# Antibody Fv variants against a biotin carboxylase N-terminal domain

The target was a biotin carboxylase N-terminal domain-containing protein from Enterobacteriaceae.

Target sequence: MKFSKILVANRGEIAVRVMQTAKAMGYQTVAVYSDADRNARHVQEADEAVYIGASKVSESYLSIAKIIEACKKTGADAVHPGYGFLSENTVFAQACIANQITFI

Starting Fv, numbered sequentially along each chain: VH: EVQLVESGGGLVKPGGSLRLSCAASGFTFSKYKMSWVRQTPEKRLEWVATIFDVRNKAYFPDSVQGRFTISRDNAKNSLYLQMNSLRAEDTAVYYCARNGTKIASLGLDSWGQGTTVTVSS VL: DIVMTQTPLSLSVTPGQPASISCKSSQSVLFLGAEDDLNWYLQKPGQSPQLLIYLASKRASGVPDRFSGSGSGTDFTLKISRVEAEDVGVYYCLQTRSLPYTFGGGTKVEIK

Folding the sequences together gives this model.
Amino acid sequence: MKFSKILVANRGEIAVRVMQTAKAMGYQTVAVYSDADRNARHVQEADEAVYIGASKVSESYLSIAKIIEACKKTGADAVHPGYGFLSENTVFAQACIANQITFI
Amino acid sequence: EVQLVESGGGLVKPGGSLRLSCAASGFTFSKYKMSWVRQTPEKRLEWVATIFDVRNKAYFPDSVQGRFTISRDNAKNSLYLQMNSLRAEDTAVYYCARNGTKIASLGLDSWGQGTTVTVSS
Amino acid sequence: DIVMTQTPLSLSVTPGQPASISCKSSQSVLFLGAEDDLNWYLQKPGQSPQLLIYLASKRASGVPDRFSGSGSGTDFTLKISRVEAEDVGVYYCLQTRSLPYTFGGGTKVEIK
């Protein structure tokens, strides 16, 4: 089973590198951003962008609910968490599975 | 120049079927989510279906779930609505509409002229 | 489902005078604390709807600056600073925050 649109649940250089690889492989990309990252390069590089909250990471990049809702809004069927943040969070991985979103 | 042209409307008896088509031009069709919206004789607007740009993701309100299917052919720049088990309350003008691609323009930013479906005995 | 309520149902406006249309939602249409997924459309007589305002306050391309949208959360307003003859028609709000997407019932604007 293949997915076609990847939401990158990260920011900065990590997110840019994941997006560049995803684009080279032919996937569409979704960025997420907080108030602190509104004009960041990873937002500019993505095909779509979703605001996910305040600059505090617990209210944005670490919010499982907001990441899942961003996937639903954009139609992303896969999430790449990058490194850190939710990348090793088993609750997040289970939430993706429960919503038919591939956790990379 | 974005253009959306609907066709396939007509008069049909309750329980019947119709297939609507929408021919798209002036934009990269495969990059856009597409929607059908209907307008009742009372001039109420009702969202009917959306198909995402990932082709297999389609959504419907409860009023048509299980009776209507939405599909697209990106090679032909065409959107379709298959309507089965039609009821009198499905009588409406059916519009094809394009969803925006960025969050800032997620509204239905282009509409066709509509095709009329009348469900009557 | 989010219910969208428009008031008034109709307006009769002297040309050159302002008009104001309210749209209230039964639940917040604010997406993730940032952007209100609220749109305004005008359907002129005999035509399909056309987008006027998206994200509650942003004018669509080609829409005159006499149209402005405001509000947040559940309470939204479309204003026409000076109504012209071509502004006649039915105005609808639409929320795209949550499925099912839902329209307001419409506000008919006509020239007195």
């Amino acid at each position: 089973m293949k997915f076609s649109k990847i939401l990158v649940a990260n920011r900065g250089e990590i997110a840019v590198r994941v997006m560049q690889t995803a684009k080279a492989m032919g996937y569409q990309t979704v960025a997420v951003y907080s108030d602190a990252d509104r004009n960041a390069r990873h937002v500019q590089e993505a095909d779509e962008a979703v605001y996910i909250g305040a600059s505090k990471v617990s209210e944005s990049y670490l919010s499982i609910a907001k990441i899942i809702e961003a996937c639903k809004k954009t139609g992303a069927d896969a999430v790449h968490p990058g490194y850190g943040f939710l990348s090793e969070n088993t609750v997040f991985a289970q939430a993706c599975i429960a919503n038919q979103i591939t956790f990379i | 120049e974005v253009q959306l042209v609907e066709s396939g409307g007509g008069l049909v008896k309750p329980g019947g079927s119709l297939r609507l088509s929408c021919a798209a031009s002036g934009f990269t069709f495969s990059k856009y989510k597409m929607s059908w919206v209907r307008q009742t004789p009372e001039k109420r607007l009702e969202w009917v279906a959306t198909i995402f740009d990932v082709r297999n993701k389609a959504y419907f309100p409860d009023s048509v779930q299980g009776r209507f299917t939405i599909s697209r052919d990106n090679a032909k720049n065409s959107l379709y609505l298959q309507m089965n088990s039609l009821r009198a309350e499905d009588t409406a003008v059916y519009y094809c509409a394009r969803n925006g691609t960025k969050i800032a323009s997620l509204g239905l930013d282009s509409w066709g002229q509509g095709t009329t479906v009348t469900v009557s005995s | 489902d989010i219910v969208m309520t428009q008031t008034p149902l109709s307006l009769s406006v002297t040309p050159g005078q302002p008009a104001s249309i309210s749209c209230k939602s039964s639940q917040s249409v604010l997406f993730l604390g940032a952007e209100d997924d609220l749109n305004w459309y005008l359907q002129k007589p005999g035509q399909s709807p056309q987008l006027l305002i998206y994200l509650a306050s942003k004018r669509a391309s080609g829409v005159p600056d006499r149209f402005s949208g405001s509000g947040s959360g559940t309470d939204f307003t479309l204003k026409i600073s000076r109504v012209e003859a071509e502004d006649v028609g039915v105005y609808y709000c639409l929320q795209t925050r949550s499925l099912p997407y839902t329209f307001g019932g419409g506000t008919k604007v006509e020239i007195k």

All structures and binding outcomes were predicted by computation, and none was measured.

## CDR-L1 and the heavy-chain periphery

The first mutant changed VL Asp37 to Ile and was predicted to bind more weakly. The aspartate, in CDR-L1, had formed a salt bridge with target Lys73, which a hydrocarbon side chain cannot do. The mutant could not be placed reliably on the target, but losing this charge pair was a likely cause. The starting Fv remained the working design.

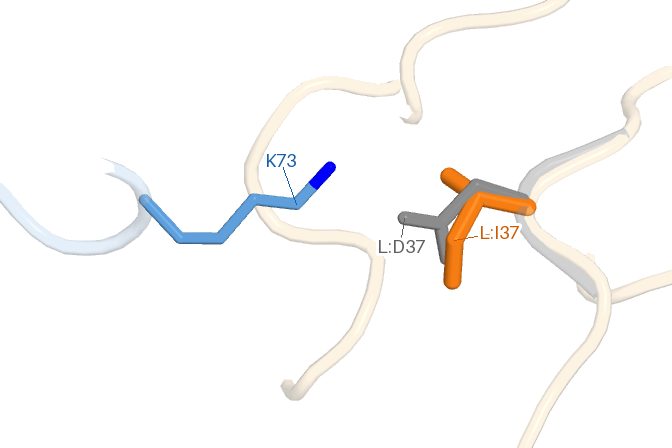
VL Asp37 to Ile near target Lys73, overlaid on the earlier pose, with the old side chain gray, the new one orange and target residues blue. Only one of the repeated predictions is pictured each time, with dashes for its possible hydrogen bonds; only those that persist from model to model count as bonds in the text.

Changing VH Ser30 to Thr left predicted affinity about the same. The serine had no consistent target contact, and the slightly larger threonine only grazed target Gln28. The change was not kept.

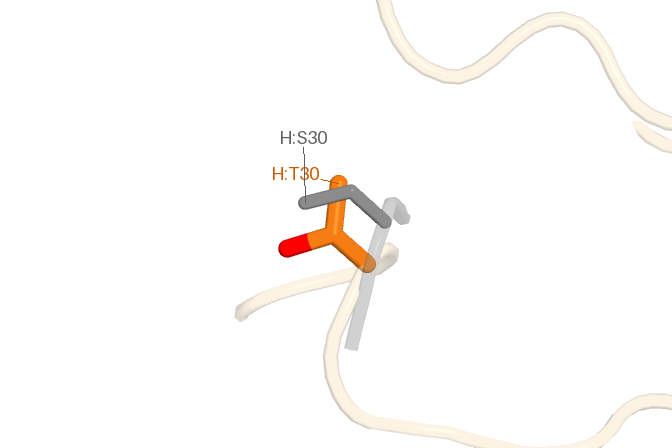
VH Ser30 to Thr, with no target residue near enough to draw.

A mutant combining VH Lys57 to Gln, VH Thr101 to Gln and VL Leu32 to Ala had lower predicted affinity and was dropped. The two VH residues had only brushed the target, whereas VL Leu32 had rested against target Ile52 and Lys66. Alanine offers less nonpolar surface, but with three changes and an uncertain pose, the cause remained open.

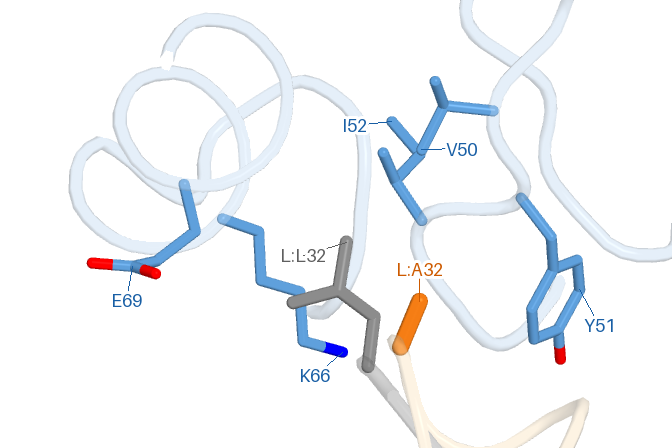
VL Leu32 to Ala, overlaid on the earlier pose near target Ile52, Lys66 and Glu69.

VH Leu108 to Phe, in CDR-H3, had little effect on predicted binding and was not adopted. Neither side chain engaged the target consistently. A salt bridge appeared elsewhere, between VL Glu35 and target Arg38, without evident benefit.

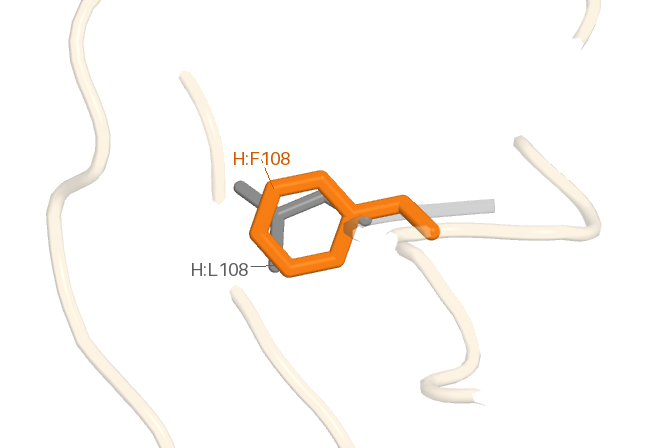
VH Leu108 to Phe, with no target residue within drawing range.

## CDR-H2 and the light-chain loops

Together, VH Phe52 to Ile, VH Val54 to Ile and VL Arg97 to Leu were predicted to impair binding and were discarded. VH Phe52 had lain against target Thr74 and Gly75, VH Val54 had met target Lys5, and VL Arg97 had skimmed target Lys73. A branched side chain may cover that surface less well than a flat ring, although no dependable pose emerged and the changes were not separated.

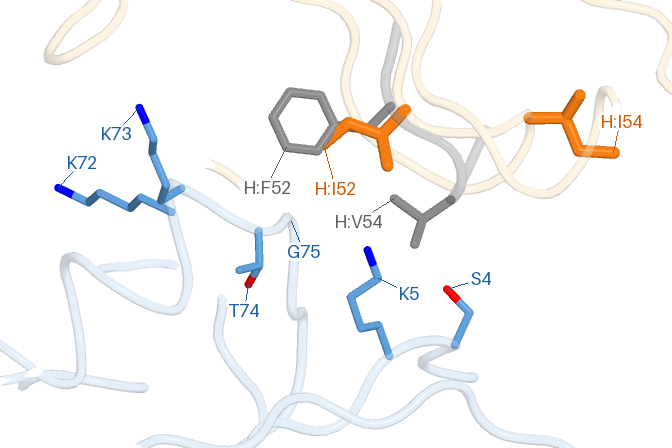
VH Phe52 to Ile and Val54 to Ile, overlaid on the earlier pose near target Lys5, Thr74 and Gly75.

With VL Leu32 to Ser, predicted affinity was essentially unchanged. Serine still touched target Ile52 but no longer packed against target Lys66. Among other shifts, VL Arg97 gained a salt bridge with target Glu69, while VL Thr96 lost its backbone hydrogen bond to target Lys73. These may have offset one another, and leucine was retained.

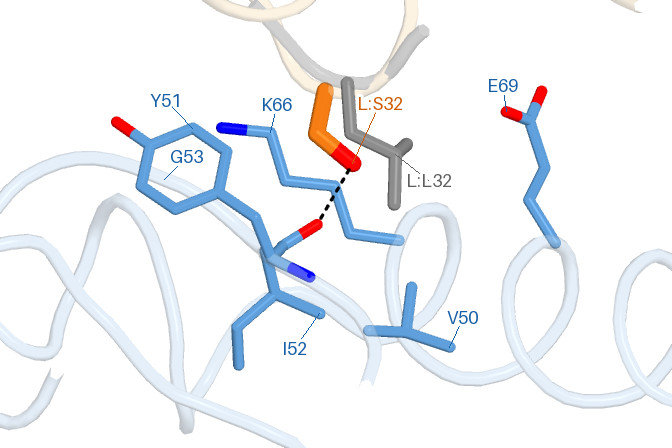
VL Leu32 to Ser beside target Ile52, Lys66 and Glu69.

## CDR-H2, CDR-H3 and CDR-L3

The mutant carrying VH Asp53 to Asn, VH Gly100 to Met and VH Lys102 to Arg was predicted to bind much more tightly and became the working design. VH Asp53 had formed a salt bridge with target Lys5 but sat near the like charge of target Glu48. Neutral asparagine avoided that repulsion and hydrogen-bonded to target Lys5 and Gln28.

In CDR-H3, VH Lys102 had scarcely reached target Ala46 and Asp47. Arginine, with several hydrogen-bond donors, engaged the backbone of target Val43 and Ala46, and its own backbone paired with that of target Ala49. Neither residue at VH position 100 made a lasting contact. The new bonds plausibly explained the gain, though no single change could be credited.

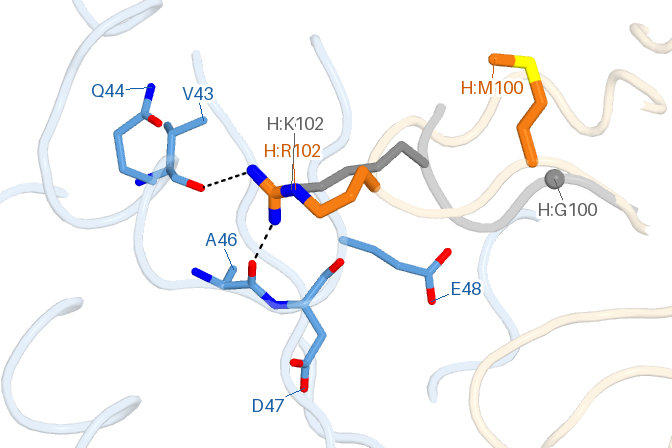
VH Lys102 to Arg and Gly100 to Met, with target Val43, Ala46, Asp47 and Glu48.

Predicted affinity was higher again with VL Arg97 to Lys, which was carried forward. Where arginine had only grazed target Lys73, the lysine formed a backbone hydrogen bond to it, and VH Ala104 came to rest on target Val50. Since the charge was conserved, the slimmer side chain may have let the loops settle closer.

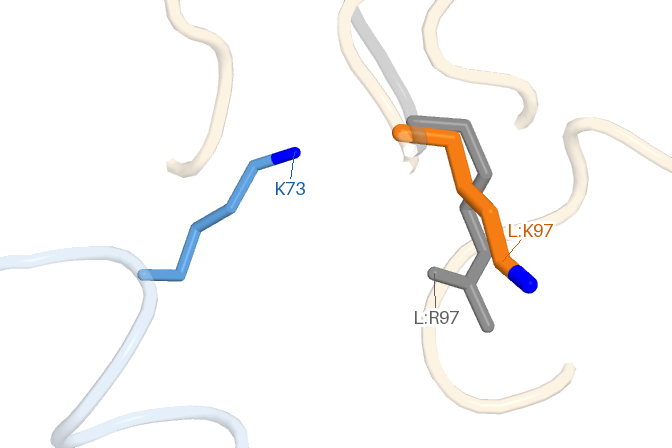
VL Arg97 to Lys next to target Lys73.

Combining VH Lys33 to Arg, VH Arg55 to Lys and VH Ser105 to Ile was predicted to destabilize the complex greatly, and the mutant was rejected. Arginine at VH position 33 kept the salt bridge with target Glu48 but lost the packing against target Thr74. VH position 55 traded a salt bridge with target Asp77 for a hydrogen bond to the backbone of target Lys2, while VH position 105 stayed marginal. VL Lys97 also lost its bond to target Lys73, suggesting a wider disturbance of the fit.

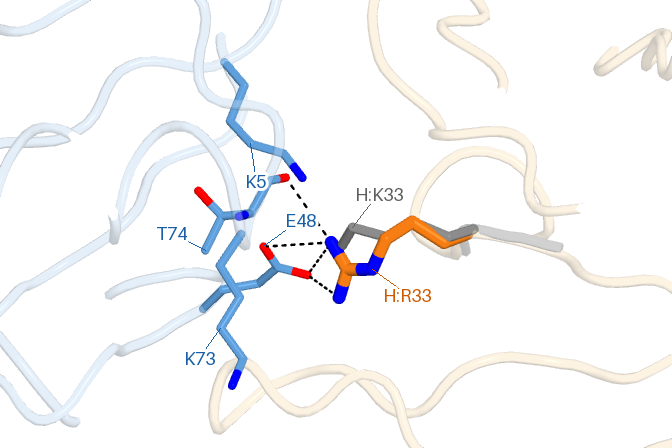
VH Lys33 to Arg among target Lys5, Glu48, Lys73 and Thr74.

VH Lys57 to Arg, VL Pro100 to Arg and VL Tyr101 to Leu were together predicted to stabilize the complex, and all three entered the working design. Unlike the lysine, VH Arg57 reached the backbone of target Gln100 with a hydrogen bond. The two CDR-L3 positions had no persistent contact before or after, but neighboring VL Leu99 now lay against target Lys73, and VL Leu32 against target Ile52. The gain could have come from the new bond, a reshaped loop or both.

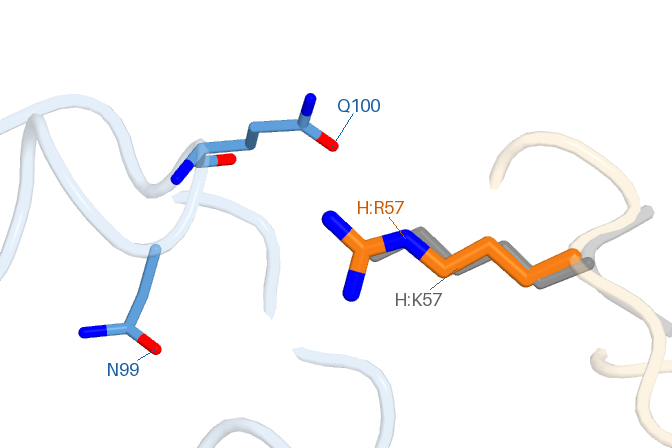
VH Lys57 to Arg near target Asn99 and Gln100.

## The heavy chain near target Glu48 and Asp77

Predicted affinity was far lower for VH Lys33 to Glu with VH Thr101 to Arg and VL Phe31 to Tyr, and none was kept. The charge reversal replaced the salt-bridge partner of target Glu48 with a residue likely to repel it. VH Thr101 had lightly touched the same glutamate, and VL Phe31 had packed against target Lys73. Repulsion was a reasonable explanation, but the mutant had no trustworthy pose to support it.

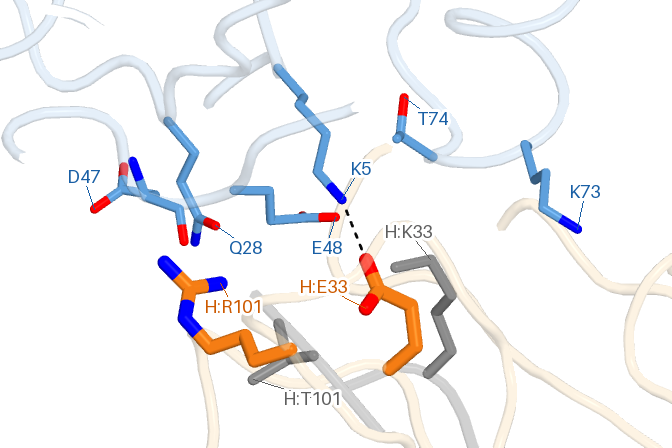
VH Lys33 to Glu and Thr101 to Arg, with target Lys5, Asp47, Glu48 and Thr74.

VH Arg55 to Gly made no appreciable difference to predicted affinity, and arginine stayed. Glycine gave up both the packing and the salt bridge with target Asp77. That pair apparently contributed little, as is common for charges exposed to water.

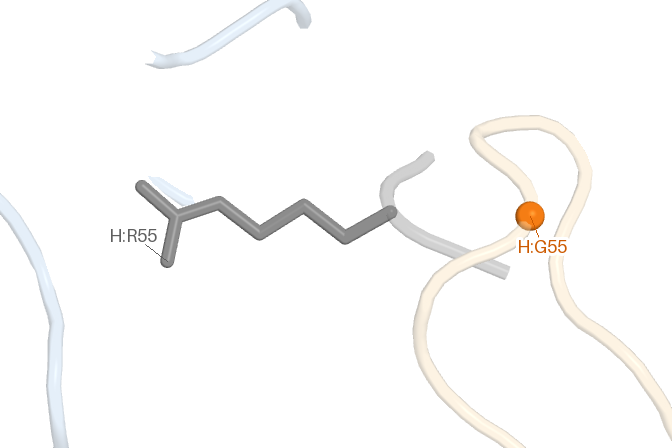
VH Arg55 to Gly, with the earlier binder overlaid on the new pose and no target residue close enough to show.

The single change VH Ile103 to Asp was predicted to impair binding severely and was discarded. Isoleucine had made only glancing contact with target Glu48 and Ala49, and aspartate did likewise with target Tyr33 and Ala49. The backbone bond to target Ala49 shifted from VH Arg102 to VH Ala104. These small differences did not explain so large an effect, but a negative charge near target Asp47 and Glu48 may have been costly.

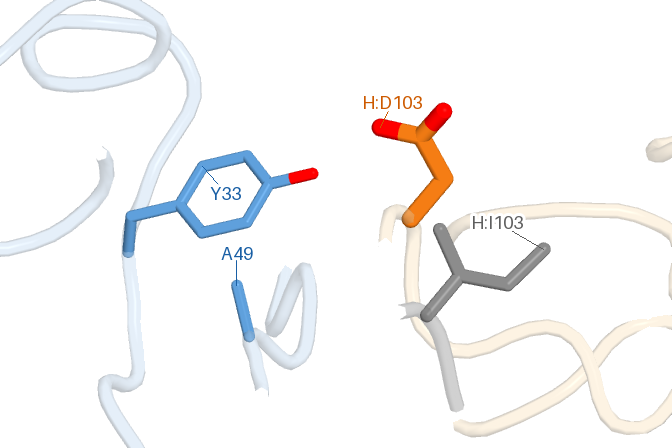
VH Ile103 to Asp beside target Tyr33 and Ala49.

A mutant with VH Arg57 to Thr, VH Arg102 to Ile and VH Leu106 to Tyr was predicted to bind far more weakly and was set aside. VH Thr57 did not reach target Gln100, and VH Ile102 lost the arginine's contacts with target Ala46, Asp47 and Ala49. Tyrosine packed against target Lys73 as leucine had, but VH Lys33 lost its salt bridge with target Glu48. New bonds elsewhere, including one from VH Ala104 to target Ala49, evidently did not compensate.

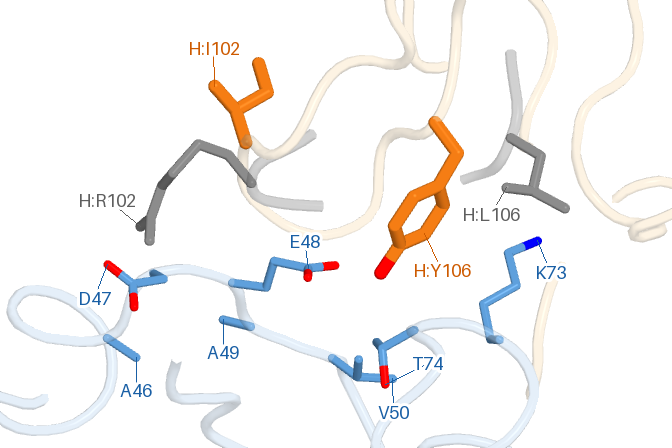
VH Arg102 to Ile and Leu106 to Tyr, with target Ala46, Asp47, Ala49 and Lys73.

VH Lys33 to Glu, this time with VH Arg102 to Tyr and VL Phe31 to Gly, gave much lower predicted affinity and was not retained. The changes removed two positive charges facing target Asp47 and Glu48, along with the ring that had rested on target Lys73. Any of these could have mattered, and the mutant's binding mode was unresolved.

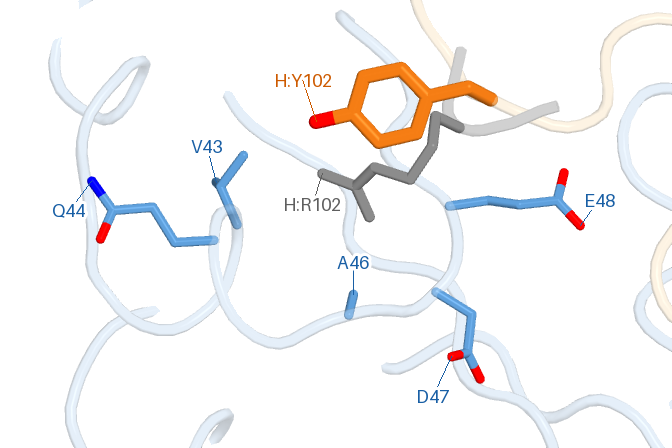
VH Arg102 to Tyr, overlaid on the earlier pose near target Ala46, Asp47 and Glu48.

## Packing along target Lys66 to Gly75

The combination of VH Phe52 to Trp, VH Arg55 to Pro and VL Leu99 to Phe was predicted to destabilize the complex substantially and was dropped. Tryptophan hydrogen-bonded to the backbone of target Thr74 but lost the packing against target Lys73 and Gly75. Proline met target Gly75 instead of Asp77, and VL Phe99 extended its contact from target Lys73 to Lys72. Because VH Arg55 had been dispensable, ring bulk or proline's backbone constraint seemed likelier causes than the lost salt bridge.

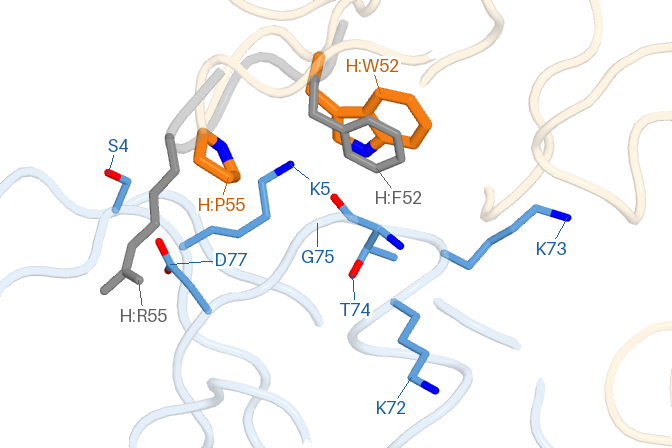
VH Phe52 to Trp and Arg55 to Pro, with target Lys73, Thr74, Gly75 and Asp77.

VL Leu32 to Gly lowered predicted affinity sharply and was rejected. Leucine had packed against target Ile52, Lys66 and Glu69 and made a backbone hydrogen bond to Lys66, whereas glycine made only a backbone bond with target Gly53. Added packing by VL Phe31 did not offset this. Serine had been tolerated in the starting Fv, so glycine's flexibility may have mattered, or the leucine may have grown more important as the design changed.

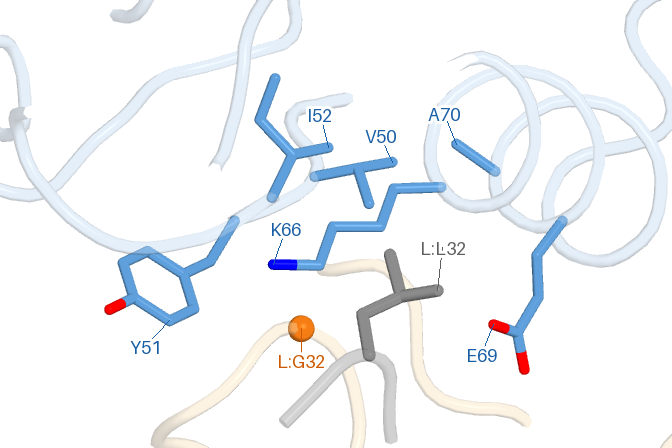
VL Leu32 to Gly near target Ile52, Lys66 and Glu69.

For VH Phe52 to Tyr, predicted affinity was comparable to that of the working design, which stayed as it was. Tyrosine preserved the packing against target Lys73, Thr74 and Gly75 and added a hydrogen bond to the Lys73 backbone, while VH Arg55 lost its packing on target Asp77. The shared six-membered ring appeared to matter more than the hydroxyl.

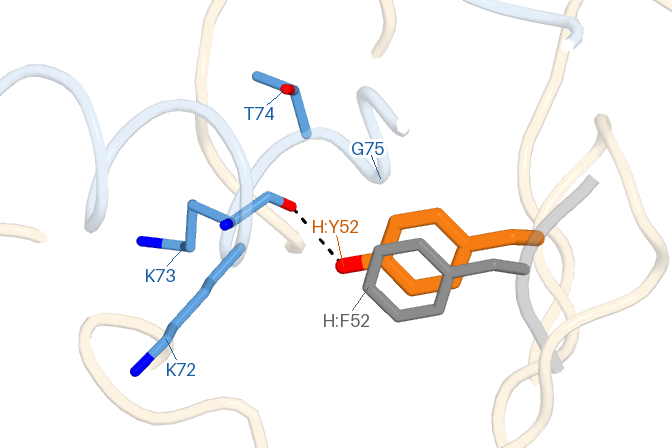
VH Phe52 to Tyr against target Lys73, Thr74 and Gly75.

## The overall interface

The best design carried VH Asn53, Arg57, Met100 and Arg102, with VL Lys97, Arg100 and Leu101. It was predicted to bind much more tightly than the starting Fv, and its interface was modelled with confidence.

Its sequence was: VH: EVQLVESGGGLVKPGGSLRLSCAASGFTFSKYKMSWVRQTPEKRLEWVATIFNVRNRAYFPDSVQGRFTISRDNAKNSLYLQMNSLRAEDTAVYYCARNMTRIASLGLDSWGQGTTVTVSS VL: DIVMTQTPLSLSVTPGQPASISCKSSQSVLFLGAEDDLNWYLQKPGQSPQLLIYLASKRASGVPDRFSGSGSGTDFTLKISRVEAEDVGVYYCLQTKSLRLTFGGGTKVEIK

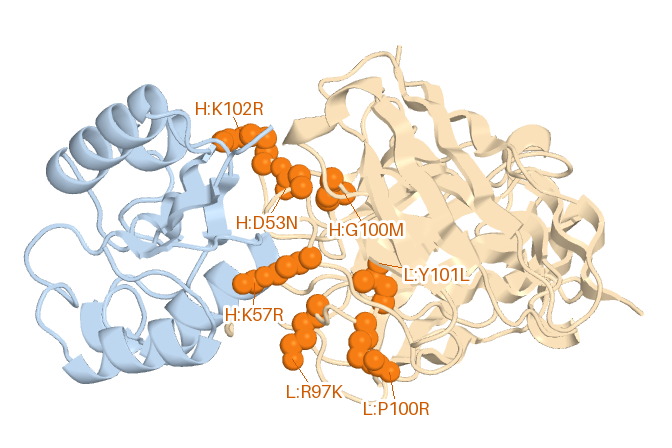
The whole final complex, with the target pale blue, the binder pale orange and side chains that differ from the start as orange spheres.

The predictions favored a binder that surrounded target Lys73. VL Asp37 supplied the opposite charge, VL Thr96 and Lys97 made backbone hydrogen bonds, and VL Phe31, VL Leu99 and VH Leu106 provided nonpolar packing. Phenylalanine or tyrosine at VH position 52 covered target Lys73 to Gly75, and VL Leu32 filled the surface by target Ile52 and Lys66.

Around target Asp47 and Glu48, the predictions favored positive charge and hydrogen-bond donors: VH Lys33, VH Arg102 and neutral VH Asn53. VH Arg57 added a bond to target Gln100, whereas the salt bridge to target Asp77 was optional. Support for these four favored residues came from combined changes only.

The clearest changes to avoid, each predicted to impair binding on its own, were aspartate at VH position 103, glycine at VL position 32 and isoleucine in place of VL Asp37. Every mutant that replaced VH Lys33 or Arg102 also had far lower predicted affinity, though always alongside other changes.